The surface this nanobody covers is mostly helical, bordered by loops and short stretches of strand. It belongs to a LAGLIDADG homing endonuclease domain-containing protein from Calditrichota, and the sequence shown may be just one domain. Every structure and binding outcome here comes from computation, and none has been measured in an experiment.

Target sequence: MTQEQKLQKLIALLESYNIPVKSDRGNFRGGLVRYRDAYYFYMNRKLDVDAKIRLIEREFKNWPLESEEGQRVLQQLLEQPVS

Starting nanobody: QVQLVETGGGLVQAGGSLRLSCAASGNISSFKILGWYRQAPGKQRELVAAILAKGVTVYADSVQGRFTISRDNAKNAVYLQMNSLTPEDTAVYFCNAANPASPISGKSYNYWGQGTQVTVSS

Co-folded model of the target and the binder:
Amino acid sequence: MTQEQKLQKLIALLESYNIPVKSDRGNFRGGLVRYRDAYYFYMNRKLDVDAKIRLIEREFKNWPLESEEGQRVLQQLLEQPVS
Amino acid sequence: QVQLVETGGGLVQAGGSLRLSCAASGNISSFKILGWYRQAPGKQRELVAAILAKGVTVYADSVQGRFTISRDNAKNAVYLQMNSLTPEDTAVYFCNAANPASPISGKSYNYWGQGTQVTVSS
């Protein structure tokens, strides 16, 4: 699995938790942003793939998943080799 | 409430194939995670395969390349195509449909089928 493929699977996991992922330009790295009654995950478009992966992994560590099913999917993605 | 019913299990020789089906009584298009799990005797239930948002799939390492998860929203069904089966694949297979909670608050919904036995003989 390539780093780009890993990134897309992590994005899909965030979206499965009802957290839309947005890429945008600006003076920020990114992270989870609350707006009204929803959360969005923003990533600076200039981050490389590895930096985007680390940003998402950091957020999952800061917000432990309450669902055991989501935890198992996350652990599987974190353990898959990068080709 | 959603009920999930697995079919397609049975006895098969090593190297053979099976296709599991999971029929839902309700609309599966509203679920964010669909999956297959399995539990062998004396072992914990483990993830086999999942479909995430936008149809993105995840597989356990032990089944990668041999199993394929798919869904058919029109039929309210989830499938698991299992090829090149080995005795280590012997387990009860469970279908799962979930809407996990977000970091804000929200109810998670999690439905399991009753399971179907898959037995792979050597």

Residues are numbered sequentially along each chain, not by an antibody scheme. At the start, the binder's CDR1 and CDR2 lie along the target helix running through K9, A12 and S16. CDR2 and the framework also meet the helix carrying target E69, V73 and L77, while CDR3 reaches toward target D37. Each round makes one or more swaps in the current lead, the best design so far.

## Round 1: position 53

Problem: Is the A53→V variant predicted to be a poorer binder than the starting design?

Solution: No, it is predicted to be a better one, and it becomes the current lead. In CDR2, both alanine and valine rest against target A12, E15 and S16, with a backbone hydrogen bond to S16. The partners are unchanged, so valine's extra methyl groups probably fill the same space more snugly.

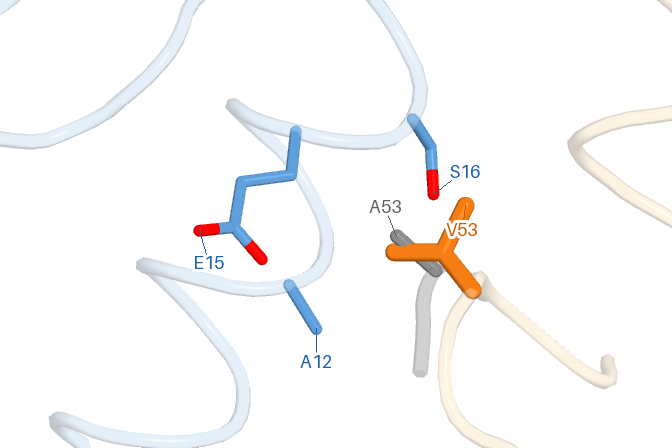
A53→V beside target A12, E15 and S16, with the old side chain gray, the new one orange and target residues blue. The close-ups each come from a single predicted structure, whose polar contacts are dashed; the text counts only contacts that most of the models share.

## Round 2: position 98

Problem: Is A98→Y a gain-of-affinity swap in the prediction?

Solution: Yes, predicted affinity improves, and Y98 joins V53 in the current lead. This CDR3 alanine has no consistent contact with the target. Tyrosine reaches target Y17 and S67 and hydrogen-bonds to E66 and S67. A long aromatic side chain with a polar tip seems to suit this partly polar patch.

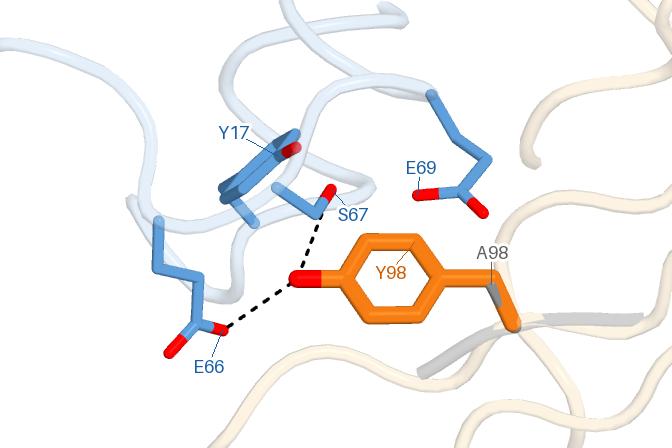
A98→Y with target Y17, E66, S67 and E69.

## Round 3: position 59

Problem: Is Y59→E expected to increase affinity for the target?

Solution: No, little change is expected, and the current lead stays. The CDR2 tyrosine only grazes target Q76, while the glutamate variant makes a backbone hydrogen bond to target Q80. Such a bond needs no particular side chain, which may explain why so different a residue is tolerated.

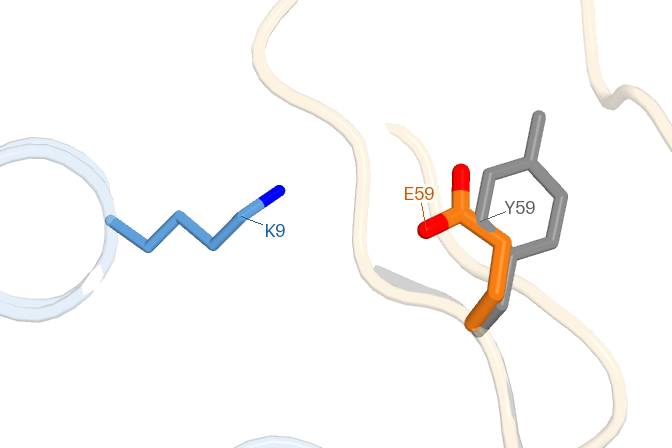
Y59→E with target K9.

## Round 4: position 32

Problem: Is K32→Y harmful or helpful to the modelled complex?

Solution: Very harmful, so the swap is dropped. In CDR1, lysine lies against target S16 and hydrogen-bonds to target N18. The tyrosine variant cannot be placed reliably on the target, leaving no new contacts to read. A rigid ring may fit poorly where a flexible polar chain can adapt.

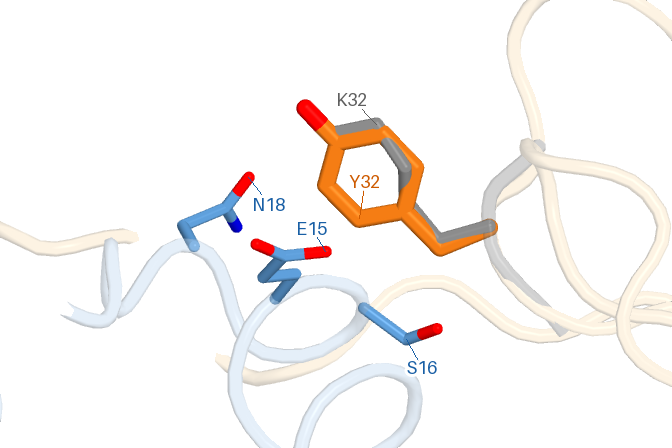
K32→Y laid onto the earlier design's pose, with target E15, S16 and N18.

## Round 5: positions 33, 52, 53 and 101

Problem: Does I33→L/L52→T/V53→S/A101→P damage predicted binding?

Solution: It does, severely, and the current lead stays. Before the swaps, binder I33 touches target S16 and Y17, L52 touches A12, L13 and V73, and V53 covers A12, E15 and S16. Binder A101 makes a backbone hydrogen bond to target N18. Afterward, no trustworthy arrangement emerges. Threonine and serine weaken a hydrophobic cluster, and proline has no backbone NH, but the blame cannot be divided.

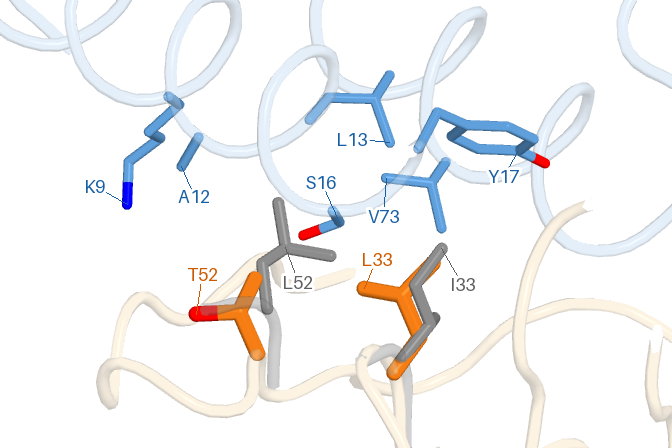
L52→T and I33→L laid onto the earlier design's pose, with target K9, A12, L13, S16, Y17 and V73.

## Round 6: position 58

Problem: Does V58→T compromise binding in the prediction?

Solution: Yes, predicted binding is badly compromised, and valine is kept. This CDR2 residue nestles against target V73, Q76 and L77, whereas the threonine variant finds no dependable placement. Threonine is nearly the same shape, with a hydroxyl replacing a methyl, so the likely cost is burying a polar group on a greasy patch.

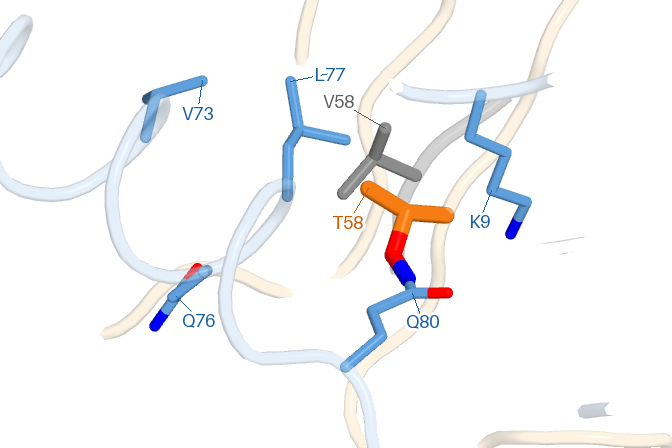
V58→T with target K9, V73, Q76, L77 and Q80.

## Round 7: position 56

Problem: Is the V56→L variant predicted to be a poorer binder than the current lead?

Solution: Yes, poorer, so V56 remains. In CDR2, leucine keeps valine's contacts with target K9 and A12 and extends to Q8. Elsewhere, however, binder I33 loses target Y17 and binder V58 loses target V73. The longer side chain may nudge the binder out of its seat.

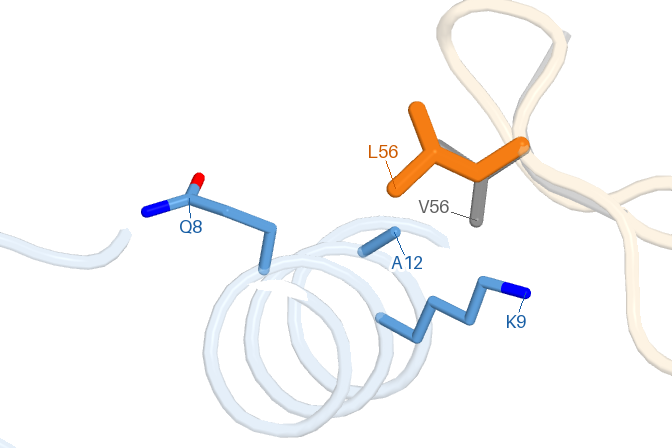
V56→L with target Q8, K9 and A12.

## Round 8: position 98

Problem: Is Y98→W a gain-of-affinity swap in the prediction?

Solution: No, it reduces predicted affinity, and tyrosine stays. Tryptophan still touches target Y17 and S67 and adds E69 and G70, but gives up the hydrogen bonds to E66 and S67. Binder L52 and V58 also lose target V73. The missing hydroxyl, the extra bulk or both could be responsible.

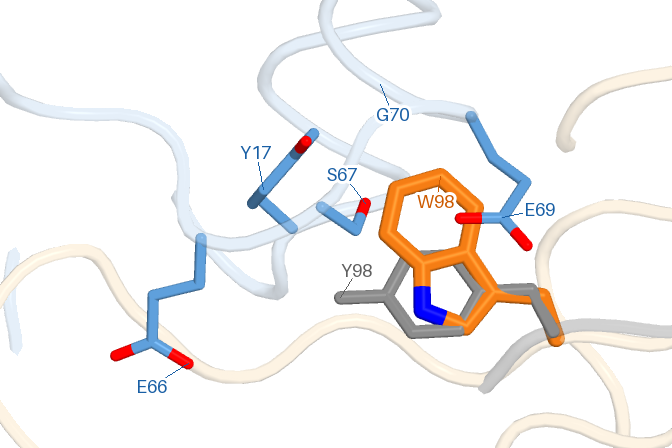
Y98→W with target Y17, E66, S67, E69 and G70.

## Round 9: positions 57, 59, 96 and 110

Problem: Is T57→H/Y59→R/N96→K/N110→T expected to increase affinity?

Solution: No, a large decrease is expected, and the set is discarded. In the current lead, binder T57 makes a backbone hydrogen bond to target K9, and binder N110 hydrogen-bonds to target E69. Binder Y59 and N96 just brush target Q76 and E69, respectively. The variant's position on the target is too uncertain to interpret, and no single swap can be blamed.

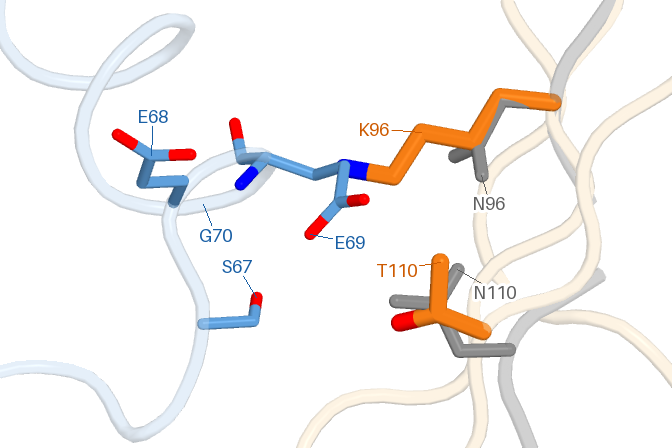
N96→K and N110→T laid onto the earlier design's pose, with target S67, E68, E69 and G70.

## Round 10: positions 53, 57, 59 and 108

Problem: Is V53→L/T57→A/Y59→A/S108→R harmful or helpful to the modelled complex?

Solution: Strongly harmful, and the current lead holds. Binder V53 and T57 sit directly on the helix bearing target K9 and S16, while binder Y59 and S108 only skim target Q76 and E66. No credible complex is found after the swaps. Leucine may crowd the helix, or alanine at 57 may change how CDR2 sits, though neither is tested alone.

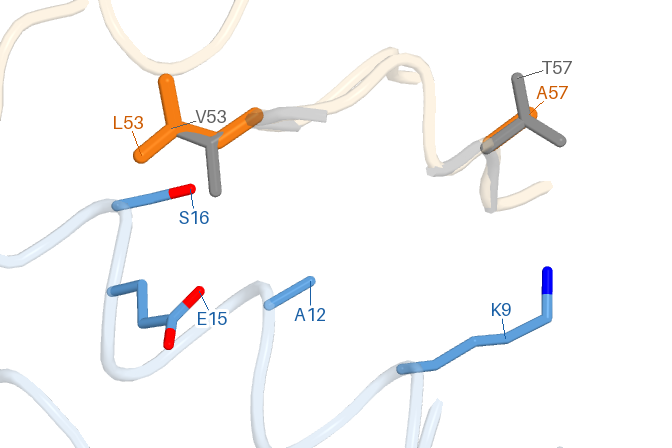
V53→L and T57→A with target K9, A12, E15 and S16.

## Round 11: positions 58, 96, 102 and 103

Problem: Does V58→I/N96→K/S102→P/P103→S damage predicted binding?

Solution: It doesn't; predicted binding improves, and all four swaps enter the current lead. Binder I58 stays hydrophobic, keeping target L77 and trading V73 and Q76 for K9. Binder K96 turns a faint contact with target E69 into a salt bridge.

In CDR3, P102 touches target N18 less than serine does. Binder S103 gives up proline's contact with target A38 but hydrogen-bonds to D37, and binder I104 gains a backbone-to-backbone bond with that same aspartate. Any of these could contribute. K96 also appears in round 9, so it does not guarantee a gain.

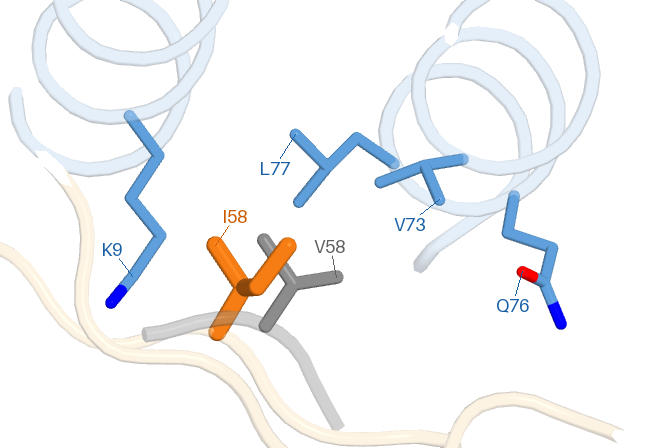
V58→I with target K9, V73, Q76 and L77.

## Round 12: position 99

Problem: Does N99→Q compromise binding in the prediction?

Solution: No, predicted binding is intact but no better, so N99 stays. Neither amide makes lasting contact with the target from this CDR3 position, which probably explains the tolerance. Next door, binder P100 exchanges its backbone hydrogen bond to target N18 for simple contact.

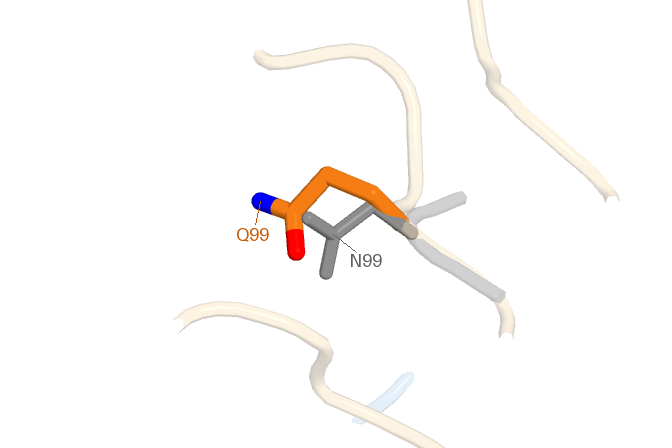
N99→Q, with no target residue near enough to be drawn.

## Round 13: positions 52, 57, 96 and 103

Problem: Is the L52→W/T57→N/K96→R/S103→R variant predicted to be a poorer binder than the current lead?

Solution: Yes, far poorer, and it is set aside. All four original residues engage the target: binder L52 at A12 and L13, T57 at K9, K96 at E69 and S103 at D37. The variant has no reliable docked position. Every replacement is larger, so crowding is plausible even though arginine's charge should suit the acidic partners.

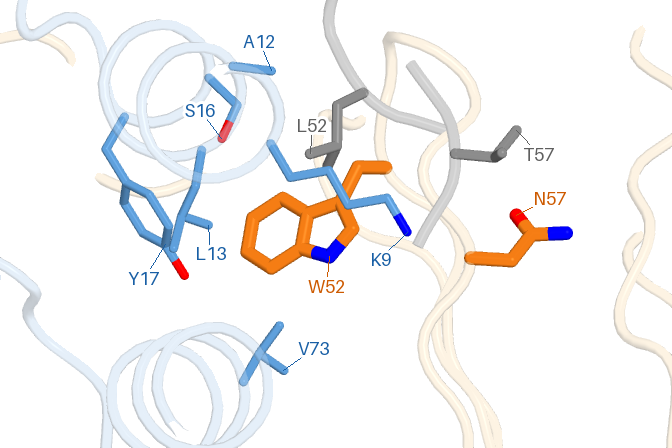
L52→W and T57→N with target K9, A12, L13, S16, Y17 and V73.

## Round 14: position 101

Problem: Is A101→F a gain-of-affinity swap in the prediction?

Solution: No, predicted affinity falls, and alanine is retained. Both residues make the same backbone hydrogen bond from CDR3 to target N18, and the ring finds no new partner. The contacts do not explain the loss.

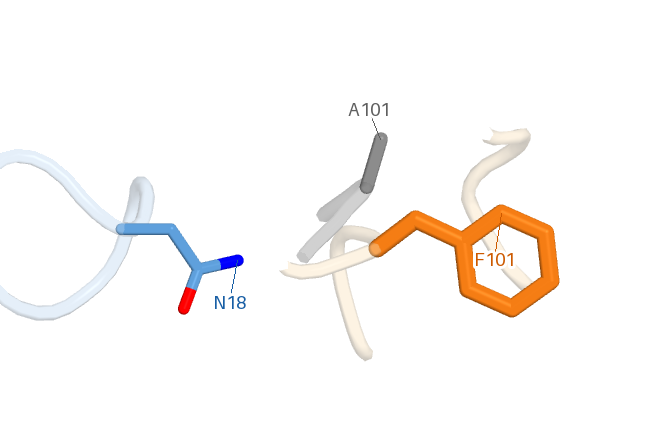
A101→F with target N18.

## Round 15: position 58

Problem: Is I58→N expected to increase affinity for the target?

Solution: No, a steep drop is expected, so I58 stays. Asparagine keeps target L77 and gains a hydrogen bond to Q76, but loses isoleucine's contact with K9. Together with round 6, this suggests that the site needs a nonpolar side chain and that a new hydrogen bond cannot make up for its absence.

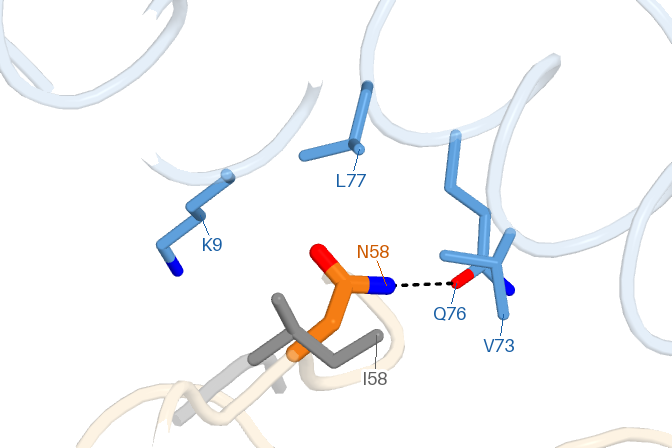
I58→N with target K9, V73, Q76 and L77.

## Round 16: positions 59, 101, 104 and 105

Problem: Is Y59→W/A101→G/I104→G/S105→N harmful or helpful to the modelled complex?

Solution: Neither; it is roughly neutral, and the current lead is unchanged. Binder positions 59, 101 and 104 keep their backbone hydrogen bonds to target Q80, N18 and D37, respectively. Glycine at 104 sheds isoleucine's packing against target R34, D37, A38 and Y39, and N105 loses serine's bonds to D37. Binder S108 gains a hydrogen bond to target E66. The backbone may matter most at these positions, although gains and losses could be cancelling.

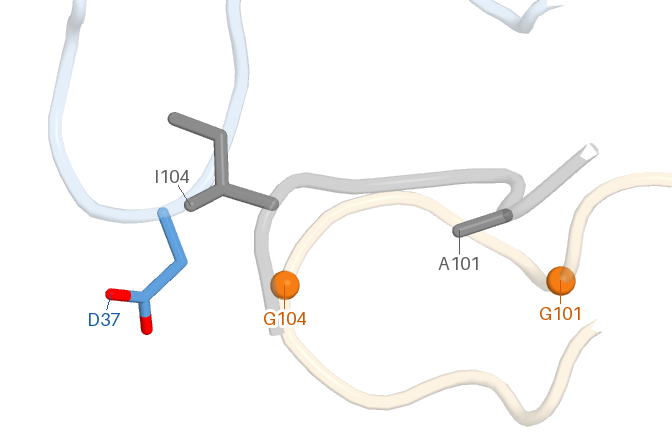
I104→G and A101→G with target D37, the old binder laid onto the new pose.

## What this target wants

The best design is the one from round 11, carrying A53→V/V58→I/N96→K/A98→Y/S102→P/P103→S. It is predicted to bind far better than the start, and its interface is modelled with confidence.

Final nanobody: QVQLVETGGGLVQAGGSLRLSCAASGNISSFKILGWYRQAPGKQRELVAAILVKGVTIYADSVQGRFTISRDNAKNAVYLQMNSLTPEDTAVYFCKAYNPAPSISGKSYNYWGQGTQVTVSS

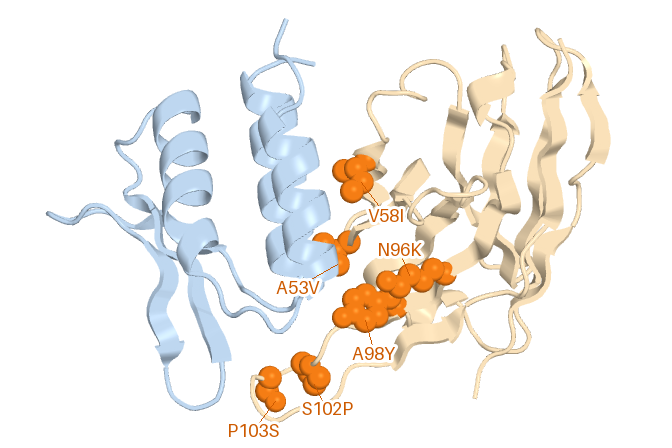
The final complex, with the target pale blue, the binder pale orange and side chains that differ from the start as orange spheres.

The predictions favor a close-fitting hydrophobic CDR2. Valine suits binder positions 53 and 56, on either side of target A12, and position 58 wants valine or isoleucine against target L77. Binder L52 and T57 are worth keeping, although they are only ever changed in groups. In CDR1, lysine is favored over tyrosine at 32, beside target S16 and N18.

In CDR3, the predictions prefer tyrosine at 98, against target Y17, to alanine or tryptophan. Binder K96 facing target E69, and P102 with S103 near target D37, are supported only as part of a set. Positions 59 and 99 appear more forgiving, as may the side chains at 104 and 105.

The swaps to avoid, by these predictions, are polar residues at 58, leucine at 56 and large rings at 32 or 101. Reaching more target residues does not by itself make a better predicted binder.